# Reading a nanobody interface on FliT

The surface this nanobody covers on flagellar protein FliT, from Brockia lithotrophica, is built from helices and mixes nonpolar side chains with charged ones. All structures and effects on binding described here, however believable, are computed and have not been measured.

Target sequence: MRGREGSSDTEEILAAWQKLTEDVRRSLAQDDLSGVLAALEARERWISAYGNTLSRALAEASRISLREKLLAEEEALRSALEDRRRALLAALEELRTRTRAERSYTAQSREEGGFPSGGLVDHKG

Starting nanobody: QVQLQESGGGLVQAGGSLRLSCTYSGQTFGILGMGWFRQAPGKERETVATIGLGTGRTQYADAVKGRFTISRDNAKDTVYLEMNSLKPEDTAVYYCASAFSFLRAREFDNWGQGTQVTVSS

Backbone model:
């Protein structure tokens, strides 16, 4: 009995991903921008830990439809977040400034305000 | 984590056609979108086209609309750029890139080595 090697690990990993994704949707529907940012960061950590495992599991031909559905849901989520991009980036910068002030000497002397990623999602295409 | 390999570049006559391919591997689940970019000698790198890997939604630079088509084949982990009605101005090194995270400093953070496209008049 090798529970570590069973397909139940993949199903649990996938269920956790879907729950994290739903957390983003719920927070977005409630205009809870801090909750959106927290859920997105949890998703990033989750992908870092389990992304290779999911990639291998979803590479099977029998799962191509599931993989495409999950990616389509992800792209839809990204599209929904784009309308709030300016507000989300501002909220993230405010959070980073507060965290920096709470732990150490502040870096208020930065010459450029805001996040480095401003507006580079795509070129006029 | 993510490896990108372009192919399909070369020399082509003006008015001709060429298809570029980009195969990606590794941690592919985290890739939300792919893009083609180009850099001509002495110019800044510019976006050519992007595609979402889930929905297939596309965006194009104005200079290539109606002539270029980006497409995906998720079964082969491959994205294509079909280039028609090529002009000498399309001469550049073409790069494939992947987008991994919405909130990163750069939208596209993994890049291929590039493939040369040369359009002769």
């Amino acid at each position: 009995m090798r529970g570590r090697e069973g397909s139940s690990d993949t199903e649990e990993i996938l269920a956790a991903w879907q729950k994290l994704t739903e957390d983003v949707r719920r927070s977005l529907a409630q205009d809870d921008l801090s909750g959106v940012l927290a859920a997105l960061e949890a998703r990033e950590r989750w992908i870092s830990a389990y992304g290779n495992t999911l990639s291998r599991a979803l590479a099977e031909a029998s799962r191509i439809s599931l993989r495409e559905k999950l990616l389509a849901e992800e792209e839809a989520l990204r599209s929904a977040l784009e309308d709030r991009r300016r507000a989300l980036l501002a909220a993230l910068e405010e959070l980073r400034t507060r965290t920096r002030a709470e732990r150490s000497y502040t870096a208020q002397s930065r010459e450029e305000g805001g996040f480095p990623s401003g507006g580079l999602v795509d070129h006029k295409g | 984590q993510v490896q990108l390999q372009e192919s399909g570049g070369g020399l082509v006559q003006a008015g001709g056609s060429l298809r570029l391919s980009c195969t990606y591997s590794g941690q592919t689940f985290g890739i939300l979108g792919m893009g083609w970019f180009r850099q001509a000698p002495g110019k800044e790198r510019e976006t050519v086209a992007t595609i979402g890997l889930g929905t297939g939604r596309t965006q194009y630079a104005d200079a290539v609309k109606g002539r270029f088509t980006i497409s995906r084949d998720n079964a082969k982990d491959t994205v294509y750029l079909e280039m028609n009605s090529l002009k000498p101005e399309d001469t550049a090194v073409y790069y494939c890139a992947s987008a991994f995270s919405f909130l990163r400093a750069r939208e596209f953070d993994n890049w291929g080595q590039g493939t040369q496209v040369t359009v002769s008049s």

Numbering is sequential along each chain, not by an antibody scheme. Mutations are always in the nanobody, whose binding loops are CDR1, CDR2 and CDR3. Each mutant is built on and compared with the reference, the best design so far.

## The three binding loops

What follows from leucine in place of both Gly56 in CDR2 and Phe108 in CDR3?

Prediction: The mutant is expected to reduce affinity. Neither it nor the starting design can be placed reliably on FliT, so contacts offer no explanation.

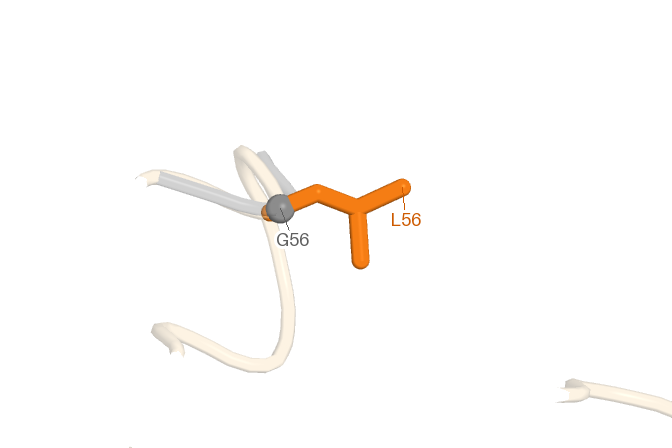
Leucine in place of Gly56, with the old binder overlaid on the new pose and no target residue near enough to draw; close-ups show old side chains gray, new ones orange and target residues blue. Dashes in these pictures mark polar contacts in a single prediction; the text follows the consensus of the predictions, so the two can differ.

How does glycine in place of Leu32 in CDR1 fare, with aspartate in place of Glu107 in CDR3?

Prediction: Affinity is expected to drop. Both side chains shrink, but the binding position remains too uncertain to say why that matters.

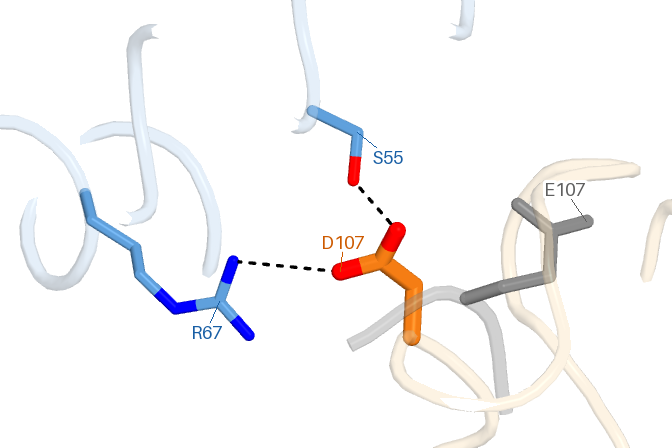
Aspartate in place of Glu107 with target Ser55 and Arg67, the old binder overlaid on the new pose.

What about tyrosine in place of Leu53 and leucine in place of Arg57, both in CDR2?

Prediction: This pair is expected to reduce affinity, again with no dependable model of the complex. The starting design remains the reference.

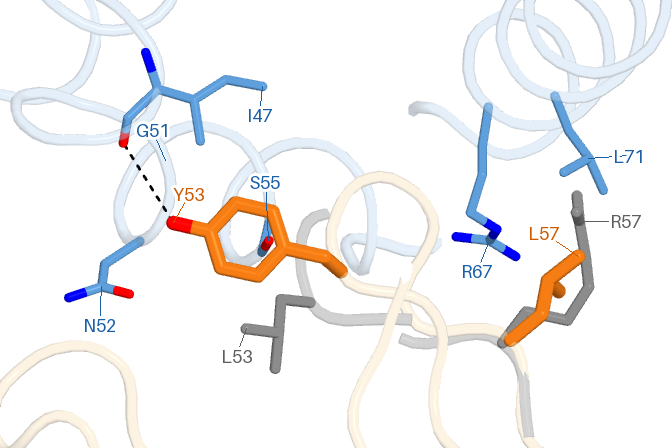
Tyrosine in place of Leu53 and leucine in place of Arg57 with target residues including Ile47, Asn52 and Leu71, the old binder overlaid on the new pose.

What happens with isoleucine in place of Leu32 and aspartate in place of Glu107?

Prediction: The mutant is expected to enhance affinity and becomes the reference. A defined pose appears, with Ile32 against target Glu74, Glu75 and Arg78, and Asp107 just brushing Arg78. The earlier Gly32 mutant also carries Asp107, so isoleucine outperforms glycine here, probably by covering the nonpolar stems of those charged side chains.

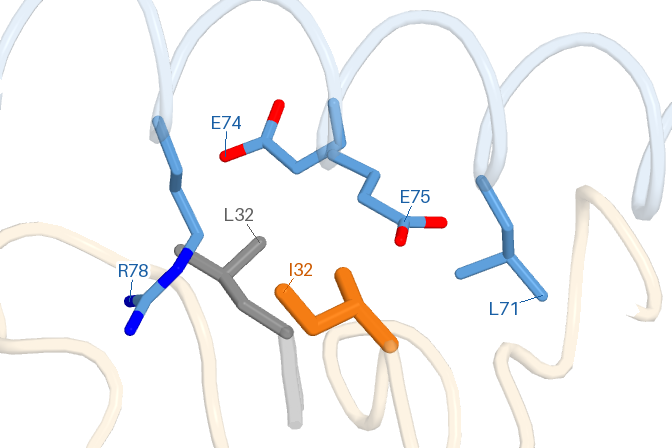
Isoleucine in place of Leu32 with target Leu71, Glu74, Glu75 and Arg78.

## CDR2 and CDR3 along the helices

What is the effect of alanine in place of Gly54 and arginine in place of Leu103?

Prediction: A large reduction in affinity is expected, and the pose becomes unreliable. In the reference, Gly54 grazes target Glu68, Leu71 and Ala72, while Leu103 rests on target Leu40. Crowding at the first site or charge at the second could be responsible.

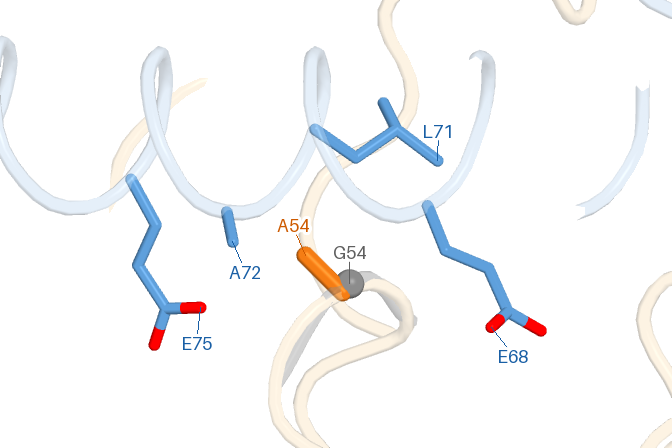
Alanine in place of Gly54, overlaid on the earlier pose with target Glu68, Leu71, Ala72 and Glu75.

How do leucine in place of Gly52, proline in place of Phe100 and glycine in place of Ala105 act together?

Prediction: They are expected to enhance affinity greatly, and all three carry forward. Leu52 lies against target Glu75, which glycine scarcely reached. Positions 100 and 105 keep their backbone hydrogen bonds to target Arg78, and proline may stiffen the loop.

Elsewhere, the backbones of binder Gly54 and Thr55 gain hydrogen bonds to Glu75, and binder Thr28 gains one to target Arg67. Binder Gln27 leaves target Gly51, and binder Phe29 loses its packing on target Trp17 and its backbone bond to target Ser55. No single mutation can be credited.

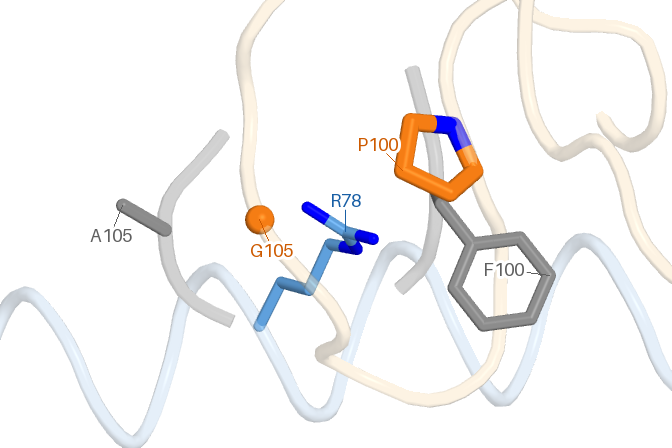
Proline in place of Phe100 and glycine in place of Ala105 with target Arg78.

What comes of tyrosine in place of both Gln27 and Gly54, plus tryptophan in place of Gly105?

Prediction: Affinity is expected to fall sharply, with no trustworthy pose left. In the reference, Gln27 hydrogen-bonds to target Asn52, and the glycines bring their backbones up to target Glu75 and Arg78. Bulky rings may obstruct such close approaches.

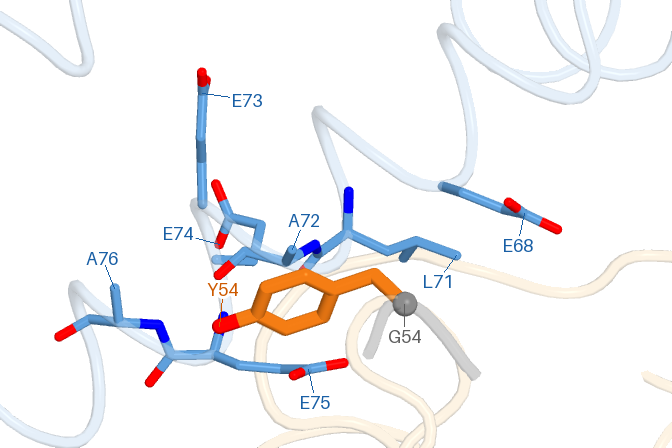
Tyrosine in place of Gly54, overlaid on the earlier pose with target residues including Leu71, Ala72 and Glu75.

And phenylalanine in place of Leu103, with tryptophan in place of Gly105?

Prediction: This mutant is expected to reduce affinity. The pose shifts, and Phe103 meets target Glu44 and Ile47, whereas leucine lay on Arg78 and Leu81. Trp105 preserves the backbone bond to Arg78, but binder Arg104 loses its salt bridge to Glu44, a plausible cost of the added bulk.

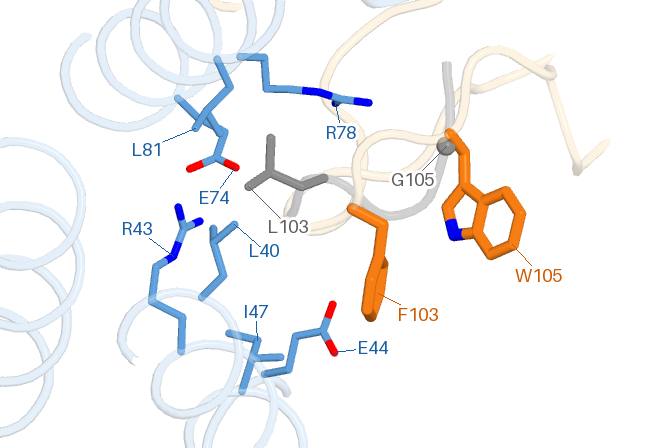
Phenylalanine in place of Leu103 and tryptophan in place of Gly105 with target residues including Glu44, Ile47, Arg78 and Leu81.

What results from alanine in place of Thr55 and asparagine in place of Arg104?

Prediction: The pair is expected to reduce affinity substantially. Ala55 keeps the backbone bond to target Glu75 but loses threonine's side-chain hydrogen bond and its packing on target Ala72 and Glu75. Short, neutral Asn104 cannot replace the salt bridge to target Glu44. Binder Thr28 and Phe29 also slip from target Arg67, Leu70 and Leu71 toward Trp17 and Ser55.

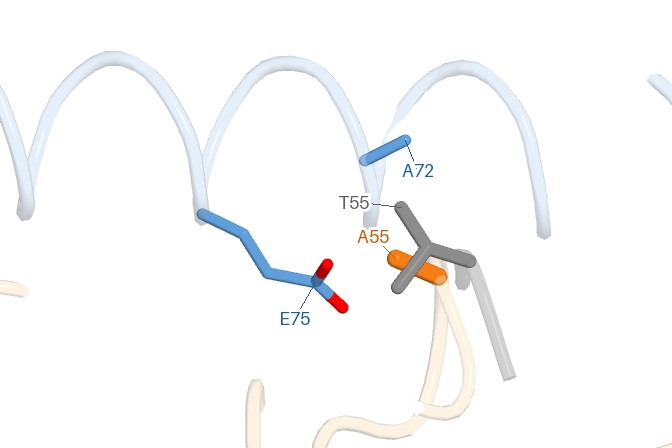
Alanine in place of Thr55 with target Ala72 and Glu75.

## Around CDR3

How does the binder respond to leucine in place of Ile31 and tryptophan in place of Phe102?

Prediction: Much weaker affinity is expected. Position 31 only skims target Leu71 either way. Phe102 nestles against target Trp17, Ile47 and Leu54, whereas Trp102 merely grazes Glu74 and Arg78, suggesting that the larger ring fits this nonpolar patch poorly. Binder Phe29 again leaves target Leu70 and Leu71.

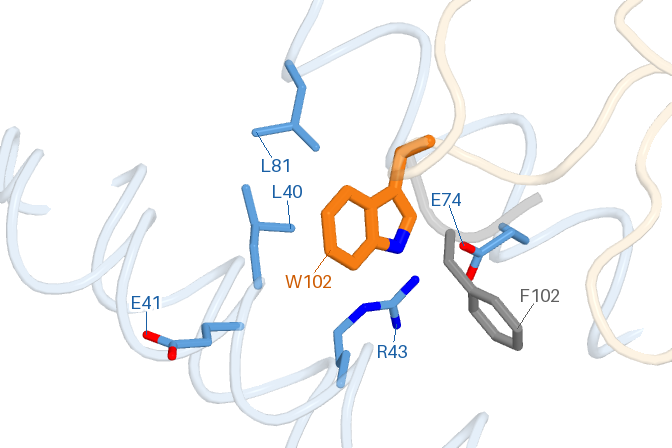
Tryptophan in place of Phe102 with target residues including Leu40, Arg43 and Glu74, the old binder overlaid on the new pose.

What do serine in place of Ala99 and asparagine in place of Ser101 bring?

Prediction: They are expected to enhance affinity, and both join the reference. Ser99 gains a light touch on target Arg78, while position 101 gives one up and stays loosely near target Leu71 and Glu74. These faint contacts do not explain the gain.

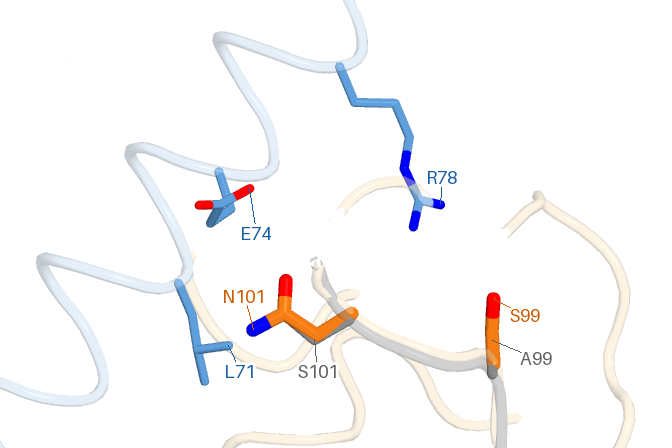
Serine in place of Ala99 and asparagine in place of Ser101 with target Leu71, Glu74 and Arg78.

What about leucine in place of Pro100 and serine in place of Leu103?

Prediction: Affinity is expected to decline steeply. Position 100 loses its backbone bond to target Arg78, and small, polar Ser103 cannot reproduce leucine's packing on Arg78 and Leu81. Binder Asn101 gains a hydrogen bond to target Glu74, but Thr28 and Phe29 in CDR1 let go of target Arg67.

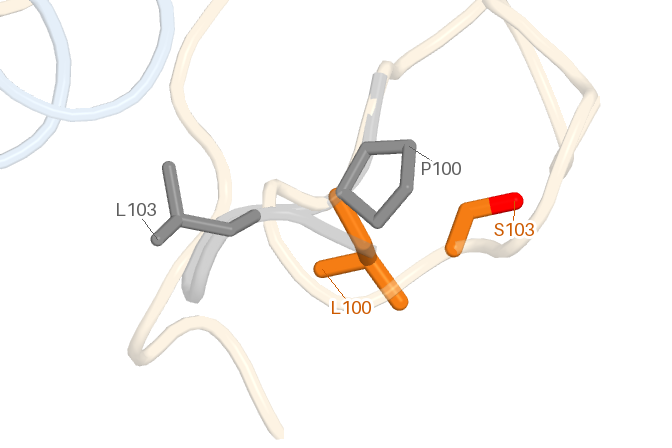
Serine in place of Leu103 and leucine in place of Pro100, with the old binder overlaid on the new pose and no target residue near enough to draw.

How does asparagine in place of Leu52 combine with glycine in place of Ser99?

Prediction: The combination is expected to reduce affinity markedly, and no reliable pose emerges. Asparagine may cover the stem of target Glu75 less well than leucine, while glycine could loosen CDR3 near target Arg78.

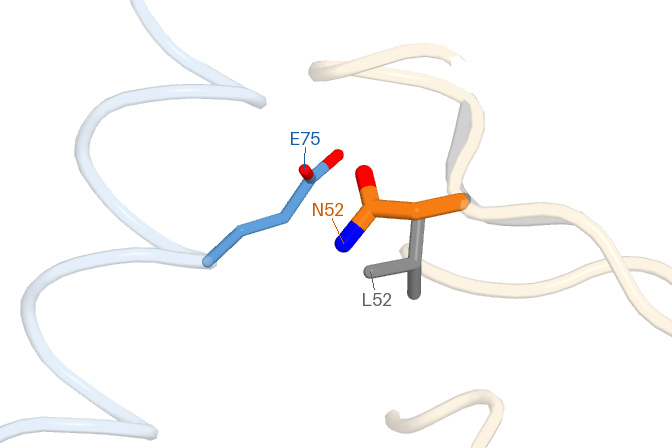
Asparagine in place of Leu52, overlaid on the earlier pose with target Glu75.

What if two starting residues return, with glycine in place of Leu52 and phenylalanine in place of Pro100?

Prediction: A large loss of affinity is expected. Gly52 hardly reaches target Glu75, although Phe100 keeps the backbone bond to target Arg78. Binder Phe29 moves from target Arg67 and Leu71 toward Ile47, and binder Thr28 loses its bond to Arg67. Gly105 is still present, so Leu52, Pro100 or both appear to matter beyond it.

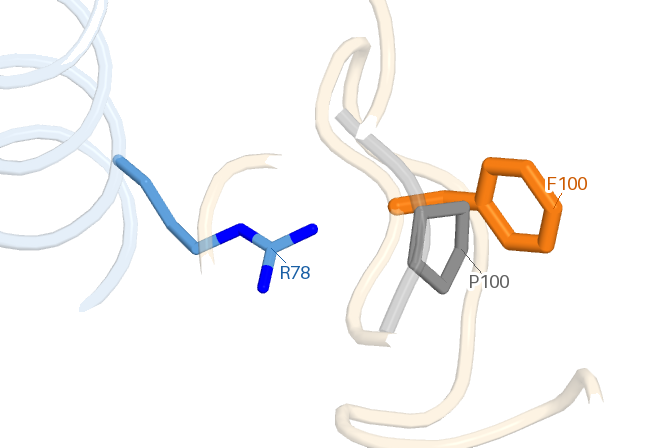
Phenylalanine in place of Pro100 with target Arg78.

What follows from valine in place of Gly54, aspartate in place of Thr55 and tyrosine in place of Arg104?

Prediction: These mutations are expected to reduce affinity severely, leaving the pose uncertain. Valine may crowd the approach to target Glu75, aspartate may repel that glutamate, and tyrosine lacks the charge that paired with target Glu44.

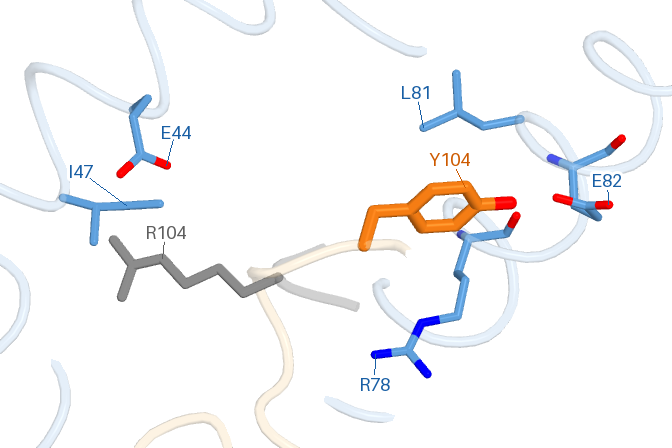
Tyrosine in place of Arg104, overlaid on the earlier pose with target residues including Glu44, Ile47 and Arg78.

## CDR1 and its neighbours

How does a mutant fare with aspartate in place of Thr28, proline in place of Gly54 and asparagine in place of Leu103?

Prediction: Its affinity is expected to be far lower, and it cannot be placed with confidence. Aspartate might in principle pair with target Arg67, Thr28's partner. However, proline lacks the backbone NH that can bond to target Glu75, and asparagine is a poor match for target Leu81.

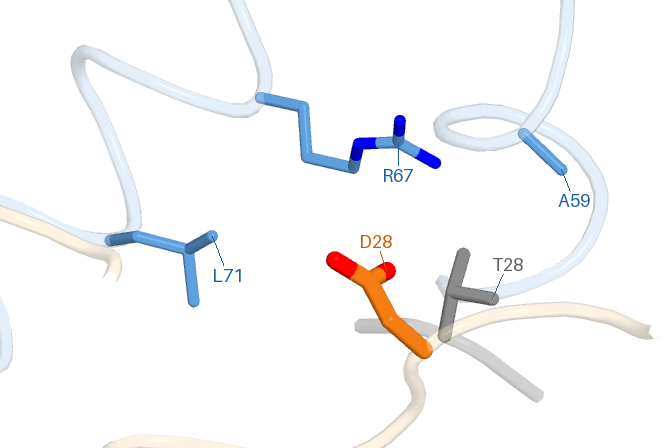
Aspartate in place of Thr28, overlaid on the earlier pose with target Ala59, Arg67 and Leu71.

What is the effect of glutamine in place of Thr28 and serine in place of Phe29?

Prediction: The mutant is expected to reduce affinity greatly. In the current reference, Thr28 bonds to target Arg67 and Phe29 sits among target Trp17, Leu54, Leu58, Leu70 and Leu71. The mutant docks differently, with Ser29 hydrogen-bonding to target Ser27 and Gly35, and Gln28 brushing target Lys19, Asp23 and Arg26. Removing the ring probably removes a hydrophobic anchor.

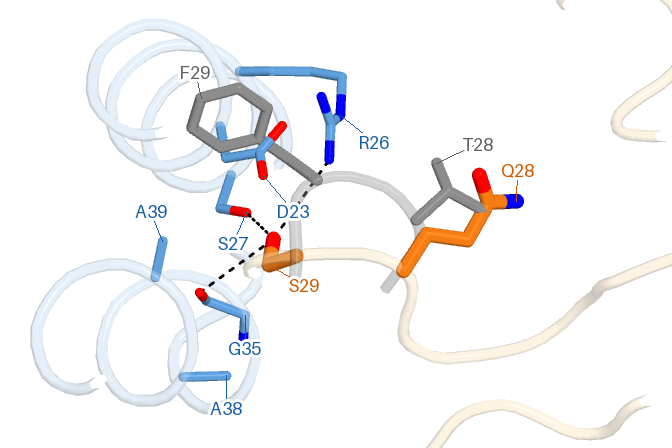
Serine in place of Phe29 and glutamine in place of Thr28 with target residues including Asp23, Ser27 and Gly35, the old binder overlaid on the new pose.

What happens with methionine in place of Phe29, tyrosine in place of Pro100 and arginine in place of Asn101?

Prediction: Affinity is expected to drop a long way. The binder adopts a different pose, with Met29 on target Asp23, Ala38 and Ala39. Neither Tyr100 nor Arg101 holds a steady contact, so the bond from position 100 to target Arg78 is gone. Nonpolar character at position 29 may not suffice, though the other mutations cloud that inference.

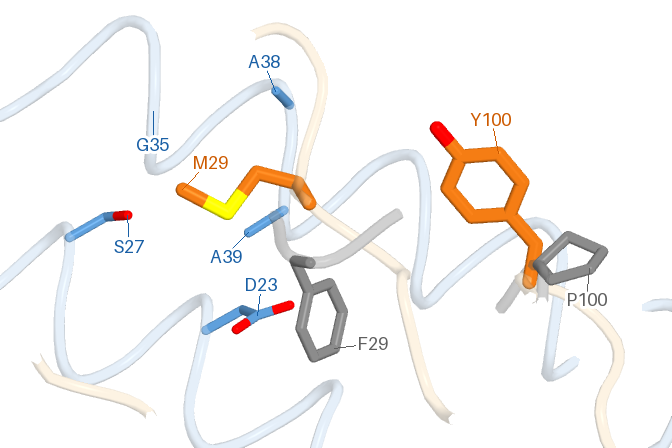
Methionine in place of Phe29 and tyrosine in place of Pro100 with target residues including Asp23, Ala38 and Ala39, the old binder overlaid on the new pose.

## The whole interface

The best design carries Ile32, Leu52, Ser99, Pro100, Asn101, Gly105 and Asp107. Its interface is modelled with confidence, and its expected affinity is far above that of the start.

Final nanobody: QVQLQESGGGLVQAGGSLRLSCTYSGQTFGIIGMGWFRQAPGKERETVATILLGTGRTQYADAVKGRFTISRDNAKDTVYLEMNSLKPEDTAVYYCASSPNFLRGRDFDNWGQGTQVTVSS

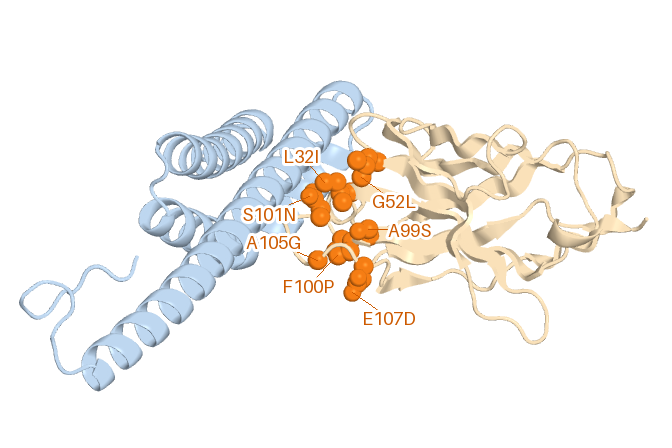
The final complex, with the target pale blue, the binder pale orange and side chains that differ from the start as orange spheres.

The predictions favor nonpolar side chains of fitting size: binder Phe29 among target Trp17 and its neighbouring leucines, Phe102 on target Trp17 and Ile47, and Leu103 on target Arg78 and Leu81. Binder Ile32 and Leu52 add packing against target Glu75.

They also favor a polar network around that packing. Target Glu75 takes hydrogen bonds from binder Gly54 and Thr55, target Arg78 bonds to the backbones of binder Pro100 and Gly105, and target Glu44 pairs with a positive charge at binder Arg104. Target Arg67 is held by binder Thr28 and by Asn74 and Asp77 of the nanobody framework.

The predictions disfavor mutants that add a side chain at binder position 54, put tryptophan at 102 or 105, make 52 or 103 polar, remove the charge at 104, or replace Phe29 or Pro100. Because these mutations always come with others, each preference is an inference from combinations.